# Reading a nanobody interface, one swap at a time

The target is a SiaC family regulatory phosphoprotein domain-containing protein from Cytophagales, possibly one domain of a longer chain. Target sequence: MKSLLIEQSNDTPLISFDIEQNKFEIKGESYSDDANYFYEPVLEWLRRFLKNNQEPLTFNFYLVYFNTSSSSVFFQILEMLDKYNNEIPVEVNWYARPMDMDIYEEGEEFQNDFKSLPLNVKYKQSA

The modelled site combines a helical stretch (Y37, F38, E40, P41, E44, W45, R47, R48), two strand residues (L4, I6) and nearby loops (M1, K2, S3, D11, S32, D34). It offers greasy surface at L4, I6, P41 and W45, acidic groups at D11 and D34, and basic ones at K2, R47 and R48.

The binder is a nanobody, numbered sequentially along the chain shown. Starting sequence: QVQLQESGGGLVQPGGSLRLSCAASGTKVSLNIMGWYRQAPGKERELVASIFVDGDAVYAESVEGRFTISRDNVKNTLYLQMNSLKPEDTAMYYCRDHQGKSWGQGTQVTVSS

Structure prediction before any mutation:
Amino acid sequence: MKSLLIEQSNDTPLISFDIEQNKFEIKGESYSDDANYFYEPVLEWLRRFLKNNQEPLTFNFYLVYFNTSSSSVFFQILEMLDKYNNEIPVEVNWYARPMDMDIYEEGEEFQNDFKSLPLNVKYKQSA
Amino acid sequence: QVQLQESGGGLVQPGGSLRLSCAASGTKVSLNIMGWYRQAPGKERELVASIFVDGDAVYAESVEGRFTISRDNVKNTLYLQMNSLKPEDTAMYYCRDHQGKSWGQGTQVTVSS
């Protein structure tokens, strides 16, 4: 199974699921009206990966902005990770840009929804 | 402008095979994430298979092991080989350029019981 890379577009984020480096990232802006169709191959990739993987996983969100359709997809991703965490350790990191209270608070809402999942909500540090 | 033209649909008996084709222009199938979706009457359009830029593929669980997505980068064409067809595979099949958000017009696959 190969790592997944989807370059960002105007309204879709970078998707970088690097199996070799154990570095799974969704980064940027996600406000496409077609979010469900954009994310369906990503969700199927992740379902297949988690079904066959037996190693601990680190999953990072670096979001700048996202719409309601994308939020629903992120909830689905977190559901899959929460289920996987019942058997194999998962760490999720949710990064907001400095002073981005809206993204930070969205992370806290997910944290509250997934109390058993190690979901760490943080402000991103400067390079 | 991206244009996608599906072909290869038809009527087939259960257990039969079909090969769908999607001729692309205005995009390169080798440089984009390409996919096959389907829509049965009264249902939402759903993912069947997708091929990523590096050639790795994903499949809906309902077709895994029976369908194979592939591409010919020289002909700029996407394919779906459908084997062991079942009546529940009956649908309109659509080609999609994932990044360009473009759809083809569809090709009908009918599996008669």

Its CDR2 lies along the helix and the K2 loop, while CDR3 reaches F38, D34 and D11. Structures and outcomes alike are computed, not measured: each verdict on binding is a prediction drawn from a modelled interface. Each variant is compared with the parent, the best design so far, and replaces it only if it ranks better.

## 1. I33→L and V58→W

In the parent, I33 in CDR1 packs against target I6, and V58 in CDR2 sits against P41, E44 and W45. What happens when both become larger or differently shaped hydrophobic residues, leucine and tryptophan?

The variant ranks far worse, and the parent stays. The model no longer places either residue reliably, so no new contacts can be read. Tryptophan's bulk may not fit where valine did, but the swaps came together and neither can be blamed alone.

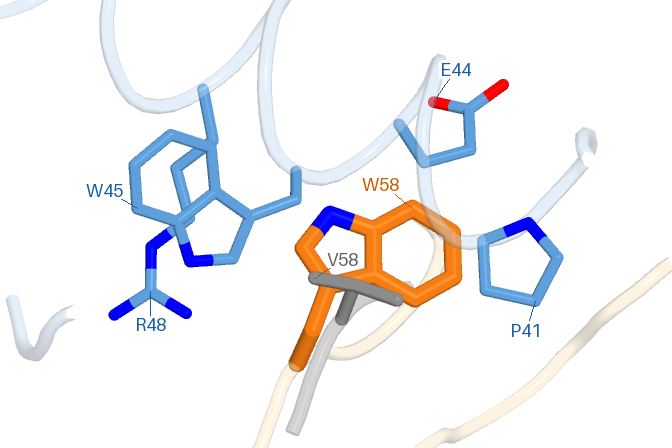
Close-up of V58→W near target P41, E44, W45 and R48, with the old side chain gray, the new one orange and the target blue. In every panel, a dashed line is a polar contact in that particular model; the text goes by what most predictions agree on, which may be fewer bonds.

## 2. Y59→F

CDR2 residue Y59 makes a hydrogen bond to target R47 through its backbone. How much does the side chain's hydroxyl matter, if phenylalanine removes it?

Predicted binding is essentially unchanged, so the parent is kept. F59 only grazes E44, and the salt bridge between binder E64 and target R47 disappears from the model. The hydroxyl had no target contact of its own, which probably explains why its loss costs so little.

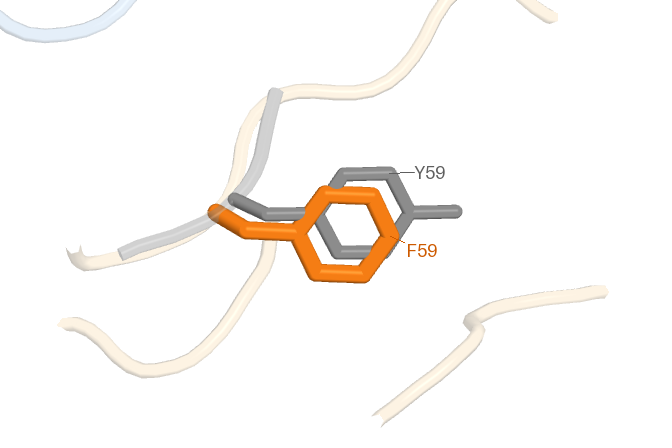
Close-up of Y59→F, with no target residue close enough to be drawn.

## 3. R96→S

R96 in CDR3 forms a salt bridge with target D34. Can a small, neutral serine stand in for it?

This swap is predicted to diminish binding, and the parent remains. S96 has no lasting contact with the target, and binder R45 also loses its packing on target Y37. The likely reason is charge: serine cannot pair with the acidic D34 as arginine does.

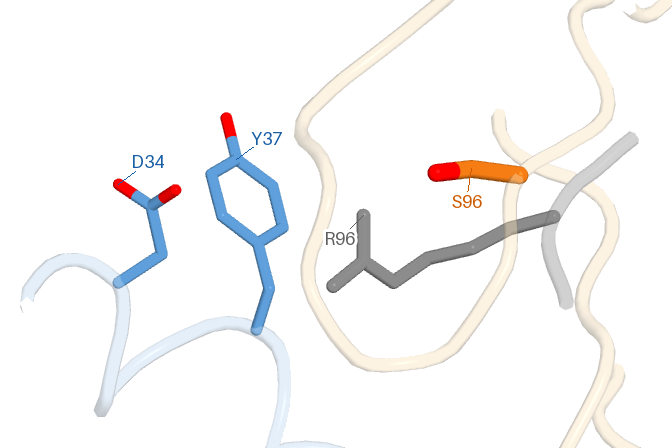
Close-up of R96→S near target D34 and Y37.

## 4. S50→V

S50 in CDR2 packs on target P41. Valine is greasier and a little bulkier; how does it fare against a proline?

The variant ranks worse, leaving the parent in place. V50 still packs on P41, but neighboring V58 loses its contacts with P41 and E44. Perhaps the added bulk disturbs that neighbor, so that one contact is kept at the expense of others.

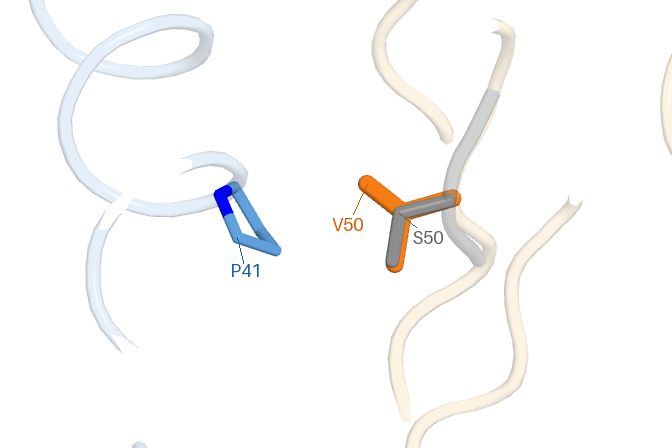
Close-up of S50→V near target P41.

## 5. H98→W

H98 in CDR3 hydrogen-bonds through its side chain to the backbone of target F38, and packs on F38 and P41. What does a much larger aromatic ring do here?

Predicted binding is sharply reduced, and the parent is retained. W98 has no reliably modelled position, so its contacts cannot be interpreted. Tryptophan's size is a plausible cause, since this spot lies close against the target.

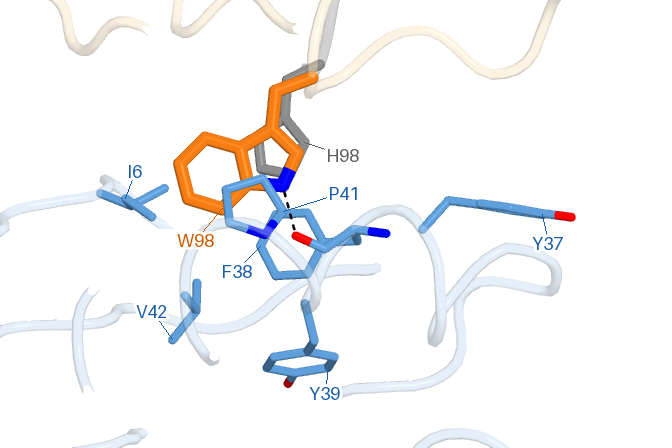
Close-up of H98→W near target I6, Y37, F38, Y39, P41 and V42.

## 6. S50→G and D54→T

S50 again packs on P41, while D54, also in CDR2, makes a backbone hydrogen bond to target K2. What if the first loses its side chain and the second trades its charge for a hydroxyl and a methyl?

The pair ranks far worse, and the parent does not change. Neither new residue is placed with confidence. Glycine removes the side chain that met P41 and may loosen the loop, but the damage cannot be divided between the two swaps.

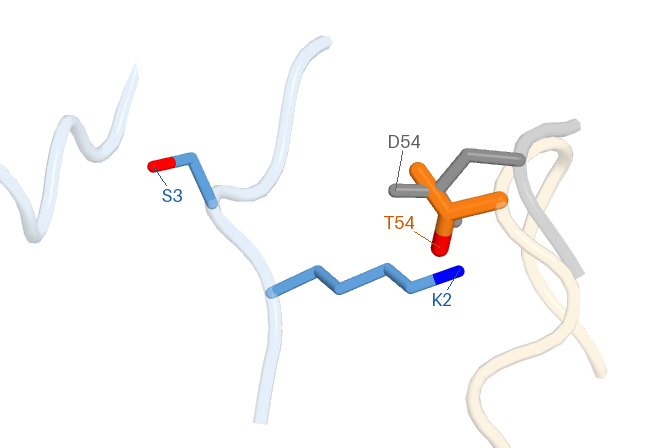
Close-up of D54→T near target K2 and S3.

## 7. D54→N

Now D54 changes alone. Asparagine is nearly the same size as aspartate but carries no charge. Is the charge needed, given that the parent's contact with K2 comes from the backbone?

The variant ranks better and becomes the new parent. The N54 side chain hydrogen-bonds to the backbone of target S3, although the salt bridge between binder E64 and target R47 is lost. A neutral amide is well suited to hydrogen bonding with backbone, which may account for the gain.

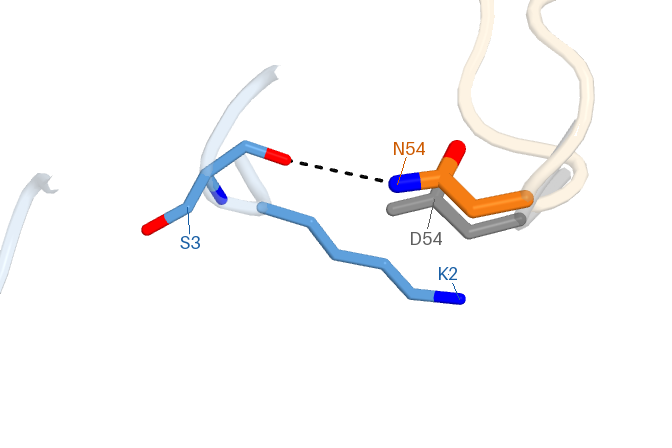
Close-up of D54→N near target K2 and S3.

## 8. K101→Q

K101 in CDR3 forms a salt bridge with target D11. Would glutamine, polar but uncharged, serve as well?

It is predicted to diminish binding, so the parent with N54 carries on. Q101 does hydrogen-bond to D11, and binder Q99 gains a hydrogen bond to the backbone of target E7. Those polar contacts seem not to make up for the lost charge pairing.

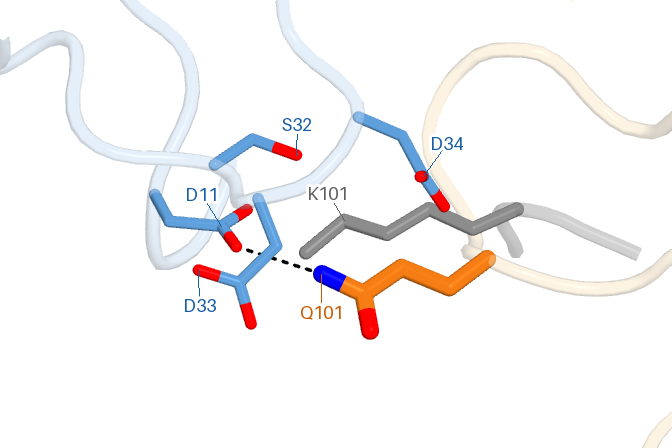
Close-up of K101→Q near target D11, S32, D33 and D34.

## 9. V29→I and I33→V

In CDR1, V29 has no steady contact with the target, while I33 packs on I6. What comes of lengthening the first and trimming the second?

Predicted binding is improved, and this variant is the new parent. V33 still packs on I6, I29 remains without a steady contact, and binder L47 loses its packing on E44. These contacts do not explain the gain, nor can it be assigned to either swap.

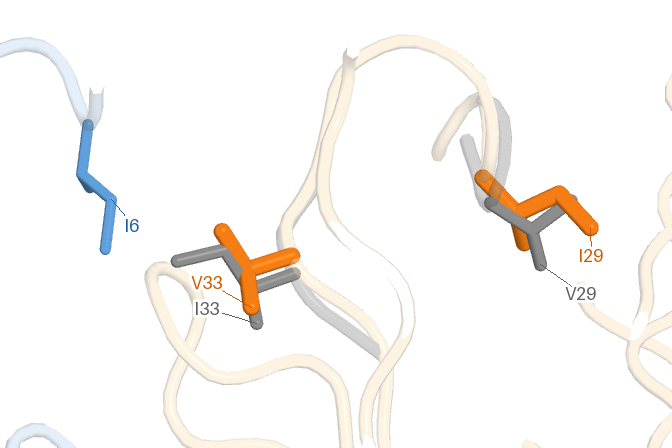
Close-up of I33→V and V29→I near target I6.

## 10. Y59→F

The swap from the second variant returns on a changed background. Here Y59 only brushes E44. Does losing the hydroxyl matter now?

Once more the ranking is about the same, and the parent stands. F59 touches E44 just as lightly. As before, the hydroxyl appears to do little at the interface.

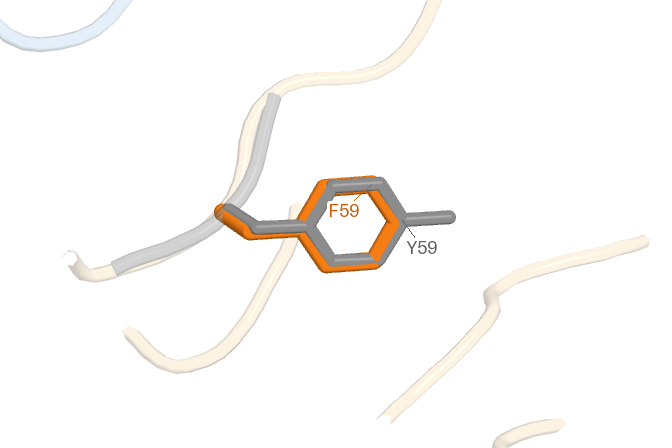
Close-up of Y59→F on the newer parent, with no target residue close enough to be drawn.

## 11. N54→S and Y59→L

The parent's N54 side chain hydrogen-bonds to the backbone of S3, and Y59 lightly touches E44. Can a shorter serine and a non-aromatic leucine replace them?

The variant ranks worse, and the parent is kept. S54 makes a backbone hydrogen bond to K2, but the side-chain bond to S3 is gone; L59 makes slight contact with E44 and R48. Serine's shorter reach may contribute, though the swaps are not separated.

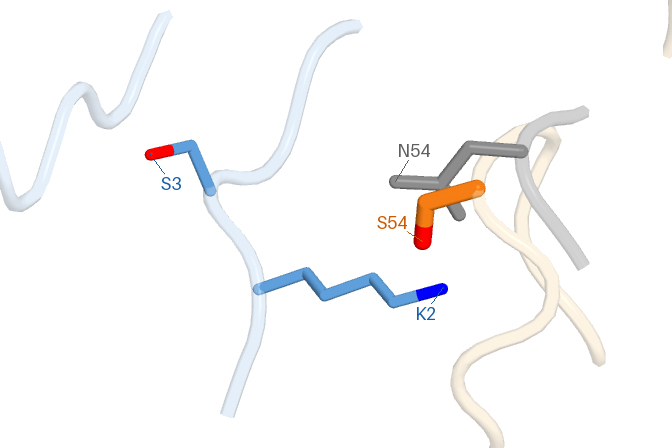
Close-up of N54→S near target K2 and S3.

## 12. F52→Y and Y59→F

F52 in CDR2 packs against L4, P41 and W45, while Y59 grazes E44. One ring gains a hydroxyl and the other loses one; how does the exchange turn out?

Predicted binding falls heavily, and the parent holds. Neither residue has a dependable modelled position. Since Y59→F alone leaves this parent's ranking about the same, F52→Y is the likelier culprit, perhaps because its hydroxyl suits a greasy pocket poorly.

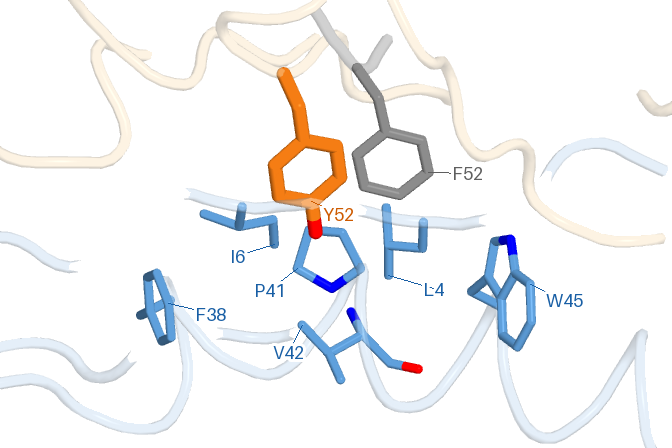
Close-up of F52→Y near target L4, I6, F38, P41, V42 and W45.

## 13. F52→S

The same F52 contacts with L4, P41 and W45 are at stake. What if the ring is removed altogether, leaving a small polar side chain?

This variant also ranks far worse, so the parent is unchanged. S52 cannot be placed confidently. Serine lacks the greasy surface to cover L4, P41 and W45, which is the simplest explanation.

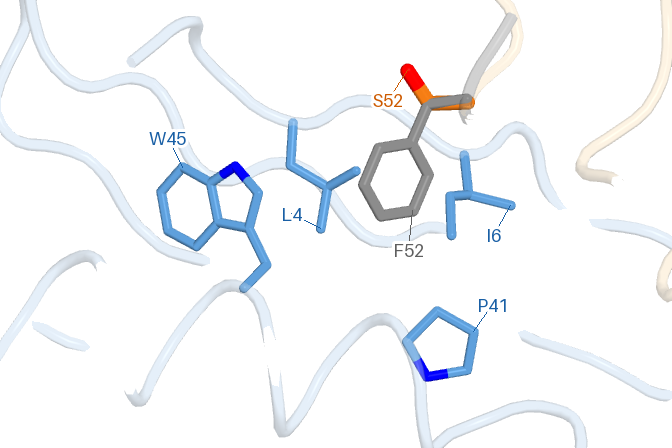
Close-up of F52→S, laid onto the earlier design's pose, near target L4, I6, P41 and W45.

## 14. K101→Q

This swap, too, is repeated on the newer parent, where K101 pairs with D11 and also packs on D34. Does the changed background make glutamine acceptable?

The variant ranks worse, and K101 stays in the parent. Q101 makes only faint contact with D11, S32 and D34. Loss of the positive charge beside acidic residues again fits the result.

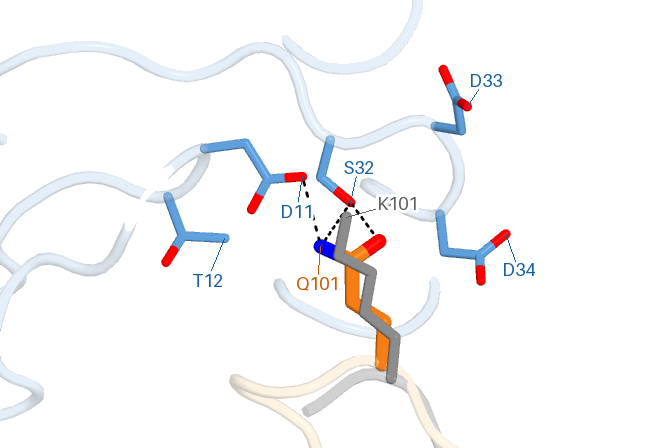
Close-up of K101→Q on the newer parent, near target D11, T12, S32, D33 and D34.

## 15. H98→N

In this parent, the H98 side chain hydrogen-bonds to the backbone of target Y37 and packs on F38 and P41. What does a smaller side chain that can still hydrogen-bond do?

It is predicted to boost binding, and the variant becomes the parent. N98 hydrogen-bonds to the backbone of F38 and packs on F38, giving up P41; binder N54 also gains a backbone hydrogen bond to K2. A compact polar group may suit this close spot.

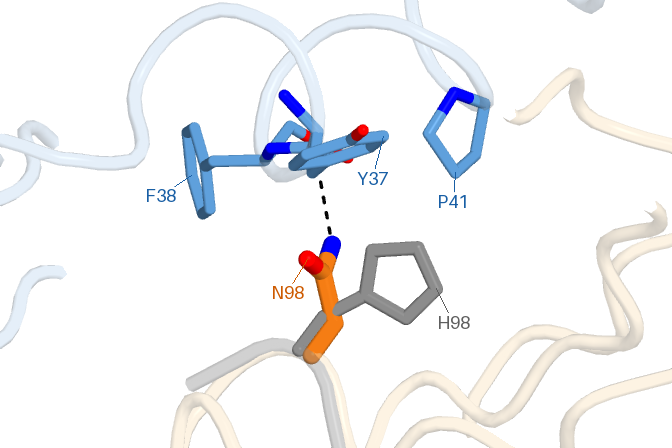
Close-up of H98→N near target Y37, F38 and P41.

## 16. D56→T

D56 in CDR2 forms a salt bridge with target R48, hydrogen-bonds through its side chain to the backbone of K2, and packs on K2. Can threonine cover the same ground without a charge?

Predicted binding is reduced, and the parent remains. T56 has only marginal contact with K2, S3 and W45, and N54 loses its backbone hydrogen bond to K2. Threonine cannot pair with the basic R48, a likely reason for the drop.

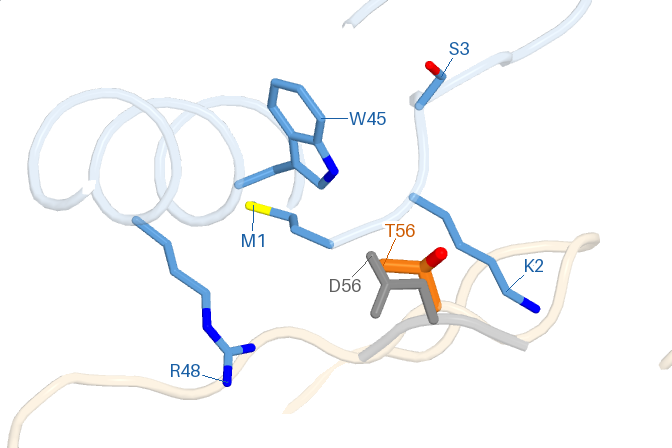
Close-up of D56→T near target M1, K2, S3, W45 and R48.

## The best design and what this target wants

The best design is the parent left after D56→T, carrying V29→I, I33→V, D54→N and H98→N. It ranks far better than the start, with a confidently modelled interface. Final sequence: QVQLQESGGGLVQPGGSLRLSCAASGTKISLNVMGWYRQAPGKERELVASIFVNGDAVYAESVEGRFTISRDNVKNTLYLQMNSLKPEDTAMYYCRDNQGKSWGQGTQVTVSS

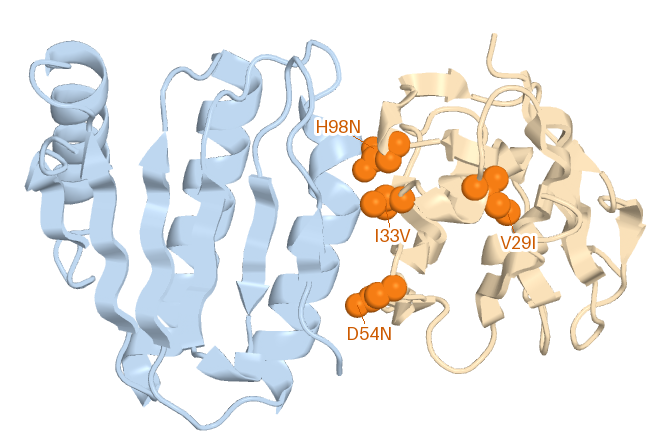
The whole final complex, with the target pale blue, the binder pale orange and the side chains that differ from the start shown as orange spheres.

The predictions favor a greasy center framed by matched charges. At position 52, keep phenylalanine against L4, P41 and W45: serine fares far worse, and so does tyrosine, though it was tried only alongside another swap. Valine at 58 packs on P41, E44 and W45; tryptophan there appeared only in a failing pair, so caution is warranted rather than a firm rule. At 50, small serine is favored over valine, and glycine remains unresolved.

Around this center, keep a positive charge at 96 for D34 and at 101 for D11, and a negative one at 56 for R48. Neutral replacements rank worse at all three, even when glutamine at 101 still hydrogen-bonds.

Where the binder meets target backbone, compact amides do well: asparagine at 54 by S3 and at 98 by F38. Avoid tryptophan at 98. Position 59 tolerates losing its hydroxyl, so it offers little to gain from that change. The CDR1 pair, isoleucine at 29 and valine at 33, is favored together, for reasons the contacts leave open.